Client: This site asks one small protein to satisfy three kinds of surface at once: a stretch rich in lysine and arginine, a greasy patch with aromatic rings, and a cluster of acidic side chains. Charge that suits one part may be wasted or repelled at another. The target is a pectinesterase inhibitor domain-containing protein from Escallonia, and the binder is a 90-residue minibinder. These are the two chains.

Target sequence: MYHDLCVSSLKSNPKSAGADVKGLARIILELFLDAAKDNRVQVKKLLRGATDPAIQQCLDVCSDEYASAINVWIPLAFKYLELNSIPDAITEVSNASGDAETCEESFGELSRPSPLTANNNNVLHLGKIAEDIMSTL

Starting binder sequence: MSKRKILQKILAGFINVIREEAQAENGEDSDEGDEVDDEEYNKLLDKLLDKIEELNKEVDGMDEEEVKEKAQEAMKEFAKLFAEYLKAQQ

Co-folded model of the target and the binder:
Amino acid sequence: MYHDLCVSSLKSNPKSAGADVKGLARIILELFLDAAKDNRVQVKKLLRGATDPAIQQCLDVCSDEYASAINVWIPLAFKYLELNSIPDAITEVSNASGDAETCEESFGELSRPSPLTANNNNVLHLGKIAEDIMSTL
Amino acid sequence: MSKRKILQKILAGFINVIREEAQAENGEDSDEGDEVDDEEYNKLLDKLLDKIEELNKEVDGMDEEEVKEKAQEAMKEFAKLFAEYLKAQQ
């Protein structure tokens, strides 16, 4: 509730405050990318052990969706952030978060419990944090 | 699905194929991760990402078939660059 002198100092220099927030956004994007990569490793591991064709189909969807996030969406979010093209950066984060949602939803479409709910939620949470931070820029 | 997302999903599929081929060429196990430990490959990937950024500015005004044609043109261009990369690894 009490506004620290540190917070007041950042608000009084919008350019400095923006630079600090941009740095935080970059850190969150790194965590976001790492989470996506970790999740795809887990997907590939689950595929090696899967014997149910419905689970295999869903894991293939997850693998493709996370590949798109890792190779395209999140790297483009970094590029747009550095260009100060903030709406485009947010859009790419949203695209990557949408891939986690698509992965999670694929199991429900085939009436199977998702083995990746915690993994997908972690990516969704990081994506929301990144979007919220970028929205202040 | 937006035109940018259509373009990017097609090209993301292409990137996954060339990454797996690059991992195999470098003796890397694709089952353990998505990264390729090779500076020249990563420069090639960065060029493709720059091309995607460039195309994203254009595709909103296209219909879906035009978007697919642009994706195919980009894939042909980068397939040539990737073939040159593979030759250099030999």

Consultant: One caution first: both the complexes and the verdicts on binding come from computed structure predictions and the confidence placed in their interfaces, not from measurement. Whether any of these designs really binds is unknown.

Client: Start with a mutant of four mutations, E32→Y/D34→G/L49→N/D50→N. The first two sit in the binder's loop, the others in its second helix. How does it compare with the parent sequence, which here is the starting design?

Consultant: It is predicted to bind more weakly, so the parent stays. The model finds no reliable placement for the binder before or after the change, so there are no contacts to explain the result. What can be said is chemical: L49→N swaps a greasy side chain for a polar one, and D50→N removes a negative charge. Neither can be blamed individually.

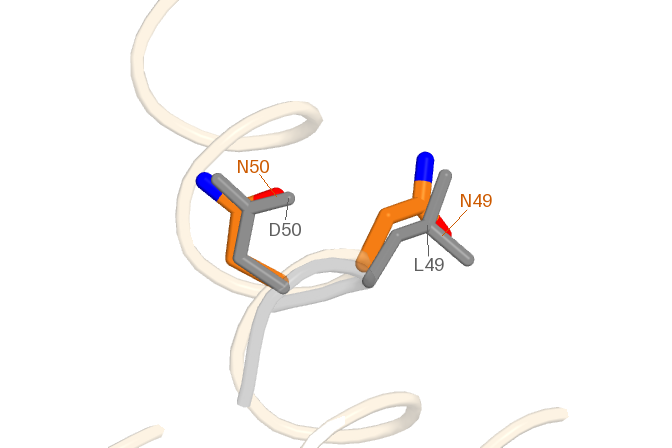
Close-up of L49→N/D50→N, with the old binder (gray side chains) laid onto the new pose (orange); no target residue, which would be blue, is close enough to be drawn. Dashes in these pictures mark polar contacts in a single prediction; a bond that most other predictions lack is treated as absent in the text.

Client: Next, Q8→M/E32→D/D34→S on the same parent. Q8 is in the binder's first helix, and the other two are in the loop.

Consultant: This mutant is also predicted to impair binding, and is not kept. Q8→M gives up a polar amide for a greasy chain, E32→D shortens an acid, and D34→S removes a charge. Without a dependable pose on either side of the comparison, the contacts cannot say which of them matters.

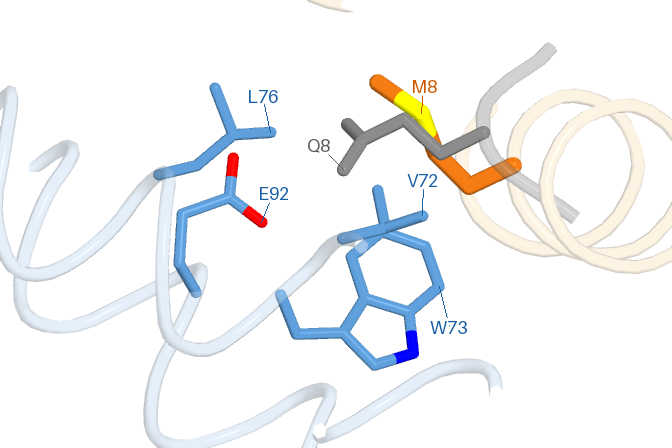
Close-up of Q8→M, with target residues V72, W73, L76 and E92.

Client: And D31→P/D34→G/I52→F? That is two loop mutations plus one in the second helix.

Consultant: Weaker binding is predicted again, and the parent is unchanged. Proline stiffens a backbone, glycine loosens it, and phenylalanine is bulkier than isoleucine, so several things change at once. The binder's position remains uncertain throughout, which leaves the cause open.

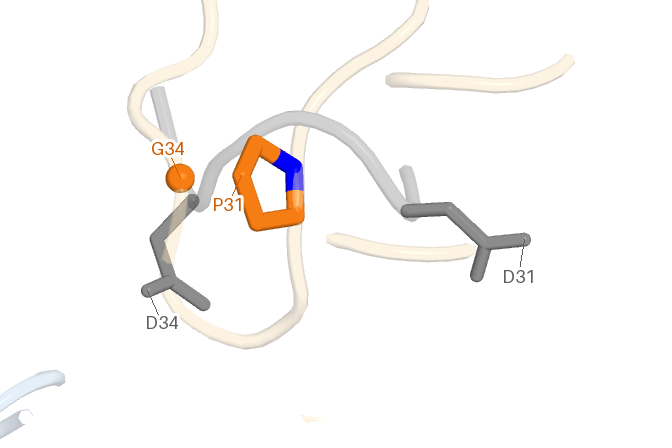
Close-up of D31→P/D34→G, with the old binder laid onto the new pose; no target residue is close enough to be drawn.

Client: Take a single mutation, then: E53→D, in the second helix. It keeps the negative charge on a shorter side chain.

Consultant: It is predicted to bind more weakly and is dropped. Being alone, the mutation owns the result, but neither version gives a trustworthy set of contacts, so the structure offers no reason.

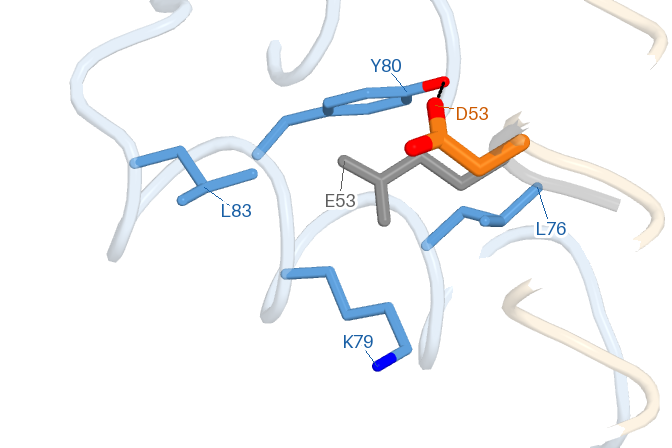
Close-up of E53→D, with target residues L76, K79, Y80 and L83.

Client: What about E53→I, which replaces the acid at that position with a branched, greasy side chain?

Consultant: This one is predicted to bind far more tightly, and it becomes part of the parent sequence. The model now places the binder with confidence, and I53 lies against the target's L76, K79, Y80 and L83. The likely reason is that a greasy side chain suits this largely greasy pocket, where an acid had little to gain.

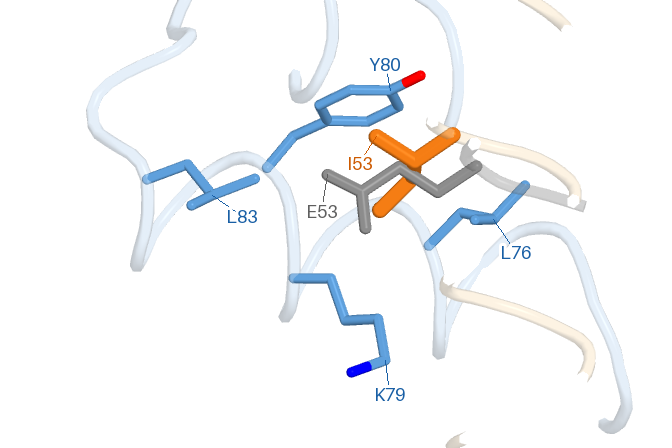
Close-up of E53→I, with target residues L76, K79, Y80 and L83.

Client: On that new parent, consider R19→S/D31→E/D34→V. R19 is in the first helix and hydrogen-bonds to the target's N71. D31 and D34 are in the loop, forming salt bridges with R48 and with R40 and K44.

Consultant: Together they are predicted to improve binding, so all three are carried forward. The contacts do not obviously explain it. S19 keeps only a marginal touch on N71, and V34 loses both salt bridges without a firm contact in return. E31 holds its salt bridge with R48 and also rests against it, while the binder's R4 newly reaches T91. The gain belongs to the group, not to any one member.

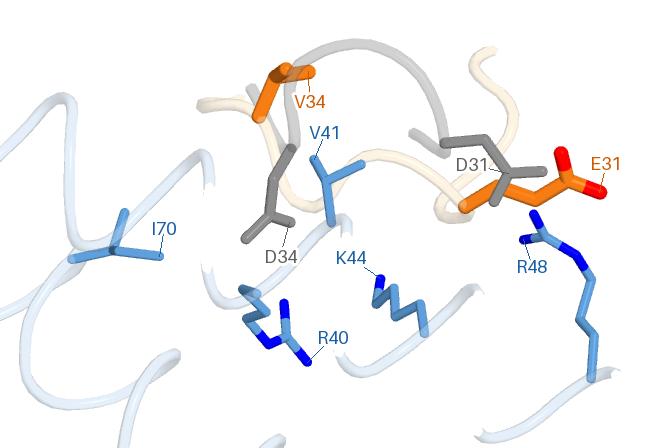
Close-up of D31→E/D34→V, with target residues R40, V41, K44, R48 and I70.

Client: Now R4→D/Q8→K/E32→M. In the parent, R4 contacts D88 and T91 and forms salt bridges with D88 and E92. Q8 lies on W73 and hydrogen-bonds to E92, and the loop's E32 just grazes V41.

Consultant: The mutant is predicted to bind more weakly, and the parent stands. D4 loses every firm contact, K8 stays on W73 and turns its hydrogen bond to E92 into a salt bridge, and M32 rests on R48. Elsewhere, salt bridges from E31 to R48 and from E35 to K37 disappear, as does N56's hydrogen bond to Y80. Placing D4 near the target's acids probably brings repulsion, though the three mutations cannot be separated.

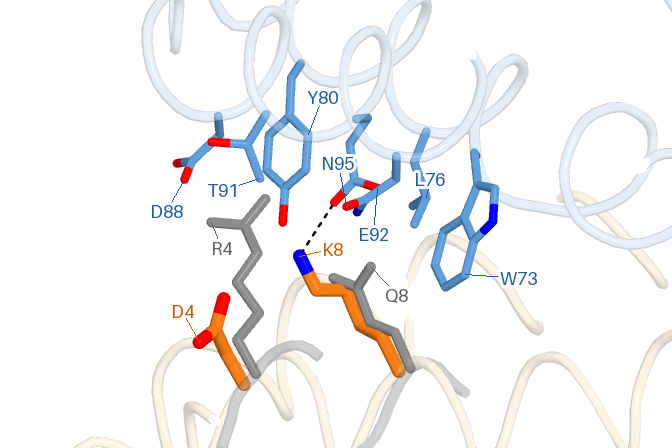
Close-up of R4→D/Q8→K, with target residues W73, L76, Y80, D88, T91, E92 and N95.

Client: Return to L49 in the second helix, which sits against the target's V72, L76 and K79. What does L49→Y do?

Consultant: It is predicted to be badly damaging, and L49 stays. Y49 keeps L76 and K79, adds P75 and a hydrogen bond from its side chain to the backbone of N71, but leaves V72. R4 also loses T91, and E31 its salt bridge with R48. Perhaps the ring is simply too large for a space that leucine fills well.

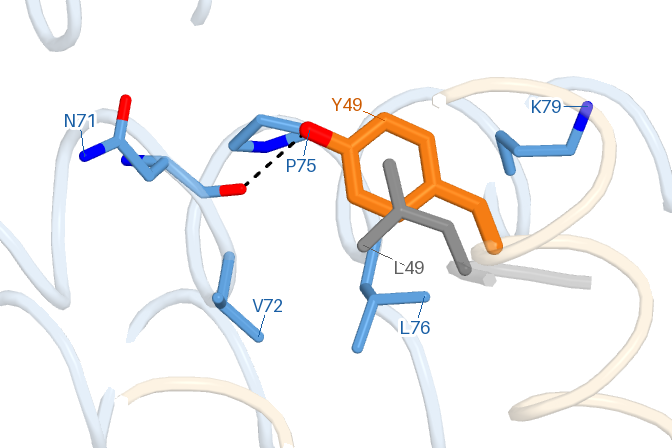
Close-up of L49→Y, with target residues N71, V72, P75, L76 and K79.

Client: D46, also in the second helix, forms a salt bridge with the target's K79. Suppose it becomes serine, D46→S?

Consultant: That is predicted to be tolerated, with binding essentially unchanged, so the parent keeps D46. S46 replaces the salt bridge with a hydrogen bond to K79. I53 gains L83 while R4 loses T91. A small polar group may be enough for this lysine.

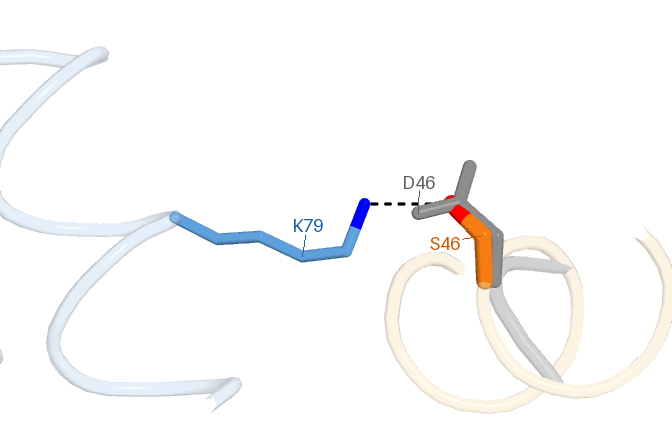
Close-up of D46→S, with target residue K79.

Client: Q8→K by itself, then. It puts a positive charge near the target's E92.

Consultant: Despite that apparent match, the mutant is predicted to bind far more weakly, and Q8 remains. K8 keeps W73 and does form a salt bridge with E92, but R4 loses its contacts with D88 and T91, including the salt bridge to D88. One plausible reading is that a second positive charge disturbs the arrangement R4 had with the same acidic cluster.

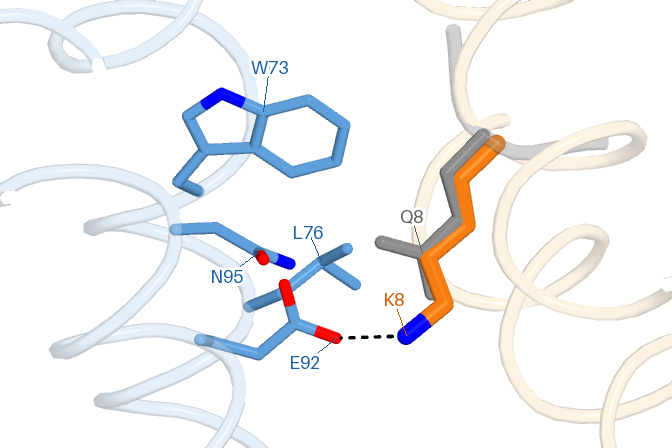
Close-up of Q8→K, with target residues W73, L76, E92 and N95.

Client: And L49→F, an aromatic ring without tyrosine's hydroxyl?

Consultant: Binding is predicted to be severely impaired, so leucine is retained. F49 touches P75, L76 and K79 but, like Y49, no longer V72; Q8 picks up L76. Since this ring is fully greasy, its size is a likelier problem than polarity.

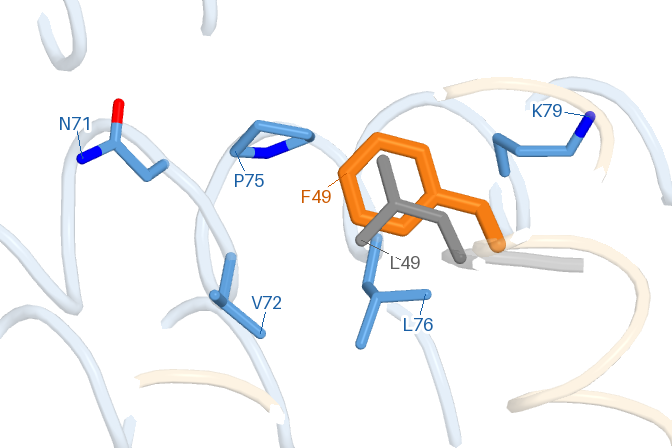
Close-up of L49→F, with target residues N71, V72, P75, L76 and K79.

Client: Try R4→Y alone, putting an aromatic ring where the arginine meets D88, T91 and E92.

Consultant: A large loss of binding is predicted, and R4 is kept. Y4 has no lasting contact with the target. K9 also leaves W73 and E31 loses its salt bridge with R48, while L49 gains P75 and I53 gains L83. A bulky, uncharged ring is probably a poor stand-in for arginine beside two acids.

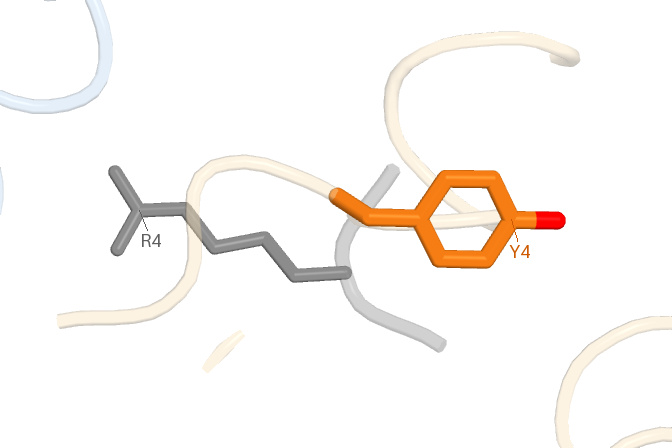
Close-up of R4→Y, with the old binder laid onto the new pose; no target residue is close enough to be drawn.

Client: Now a group of four: V17→Y in the first helix, with S30→G/G33→S/E35→V in the loop. S30's backbone hydrogen-bonds to K44, G33 only brushes R40 and K44, and E35 contacts K37 and forms a salt bridge with it. V17 has no firm target contact.

Consultant: The mutant is predicted to bind more tightly, and all four mutations join the parent sequence. Y17 still makes no firm contact. The backbone hydrogen bond to K44 passes from position 30 to S33, and V35 stays against K37 without the salt bridge. I53 gains L83, while K9 loses W73. These exchanges do not show which mutation helps.

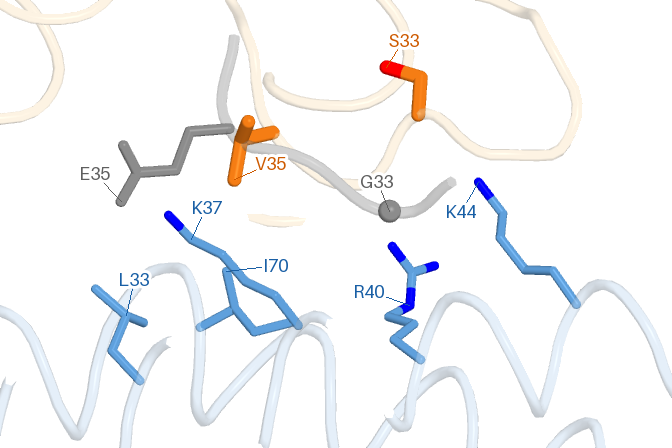
Close-up of G33→S/E35→V, with target residues L33, K37, R40, K44 and I70.

Client: On this parent, N16 in the first helix lies on the target's A67 and hydrogen-bonds to S68 and N71. What of N16→T?

Consultant: It is predicted to impair binding, so N16 stays. T16 still covers A67 but makes neither hydrogen bond. Losing that polar pairing is the probable cause.

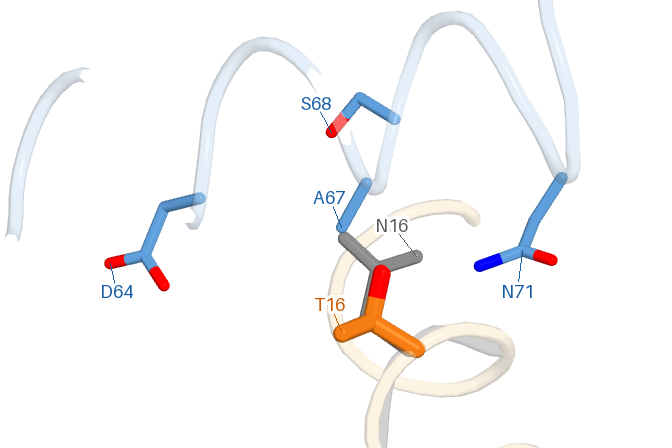
Close-up of N16→T, with target residues D64, A67, S68 and N71.

Client: Then R4→Q/E32→D/E69→A. E32 now forms a salt bridge with R48, and E69, in the third helix, has no firm contact with the target.

Consultant: Overall, this is predicted to be neutral, and the parent is left as it was. Q4 loses the contacts with D88, T91 and E92, and D32 trades R48 for V41. A69 remains clear of the target. K9 regains W73, but I15 loses N71. Why the losses cost so little is not evident from the contacts.

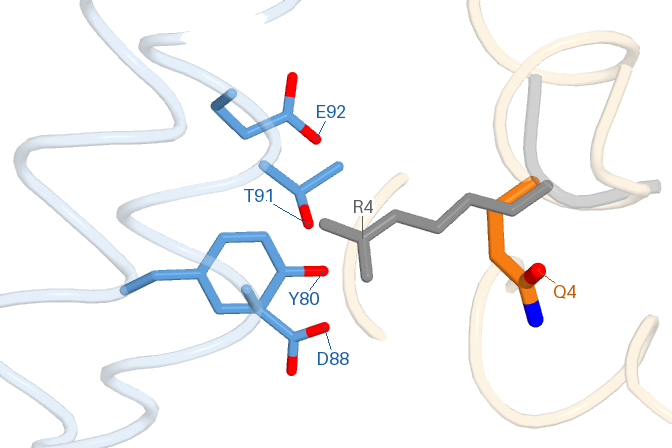
Close-up of R4→Q, with target residues Y80, D88, T91 and E92.

Client: And R4→Y/A12→L/D50→E/I53→V? A12 sits against V72 and W73, D50 forms a salt bridge with K79, and I53 covers L76, K79, Y80 and L83.

Consultant: It is predicted to bind far more weakly, and is rejected. The model no longer settles on a placement, so none of those contacts can be relied on. R4→Y was damaging alone and may contribute, but the shares of the other three are unknown.

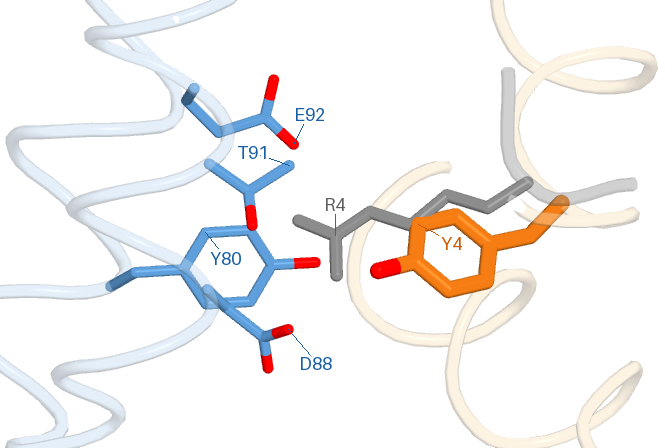
Close-up of R4→Y, with target residues Y80, D88, T91 and E92.

Client: Which sequence is the overall best?

Consultant: The parent carrying E53→I, then R19→S/D31→E/D34→V, then V17→Y/S30→G/G33→S/E35→V. It is predicted to bind far more tightly than the starting design, through a confidently modelled interface.

Final binder sequence: MSKRKILQKILAGFINYISEEAQAENGEDGEESVVVDDEEYNKLLDKLLDKIIELNKEVDGMDEEEVKEKAQEAMKEFAKLFAEYLKAQQ

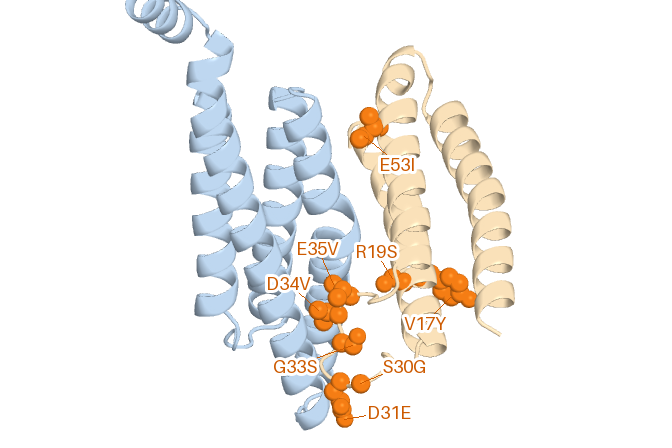
The whole final complex, with the target in pale blue, the binder in pale orange, and side chains that differ from the start as orange spheres.

Client: So what does this target want from a binder?

Consultant: The predictions favor a greasy core on the second helix. Position 53 wants isoleucine against L76, K79, Y80 and L83, not an acid; valine was tried only in a failing group. Position 49 wants leucine: both aromatic rings are predicted to be damaging, and asparagine appeared only in a weaker group.

On the first helix, the predictions favor N16 for its hydrogen bonds to S68 and N71, and Q8 for W73 and E92; lysine at position 8 is best avoided. R4 suits the acids D88 and E92, and tyrosine there is a poor choice. Yet glutamine was tolerated within a group, so the arginine may not be indispensable.

Near the basic stretch, E31 and E32 meet R48, S33's backbone meets K44, and V34 and V35 lie along K37. Both valines replaced acids within improved groups, so more negative charge is not automatically better, though neither valine has proved its worth alone. At K79, D46 can give way to serine. Above all, a new salt bridge should not be bought by disturbing neighbors that already fit.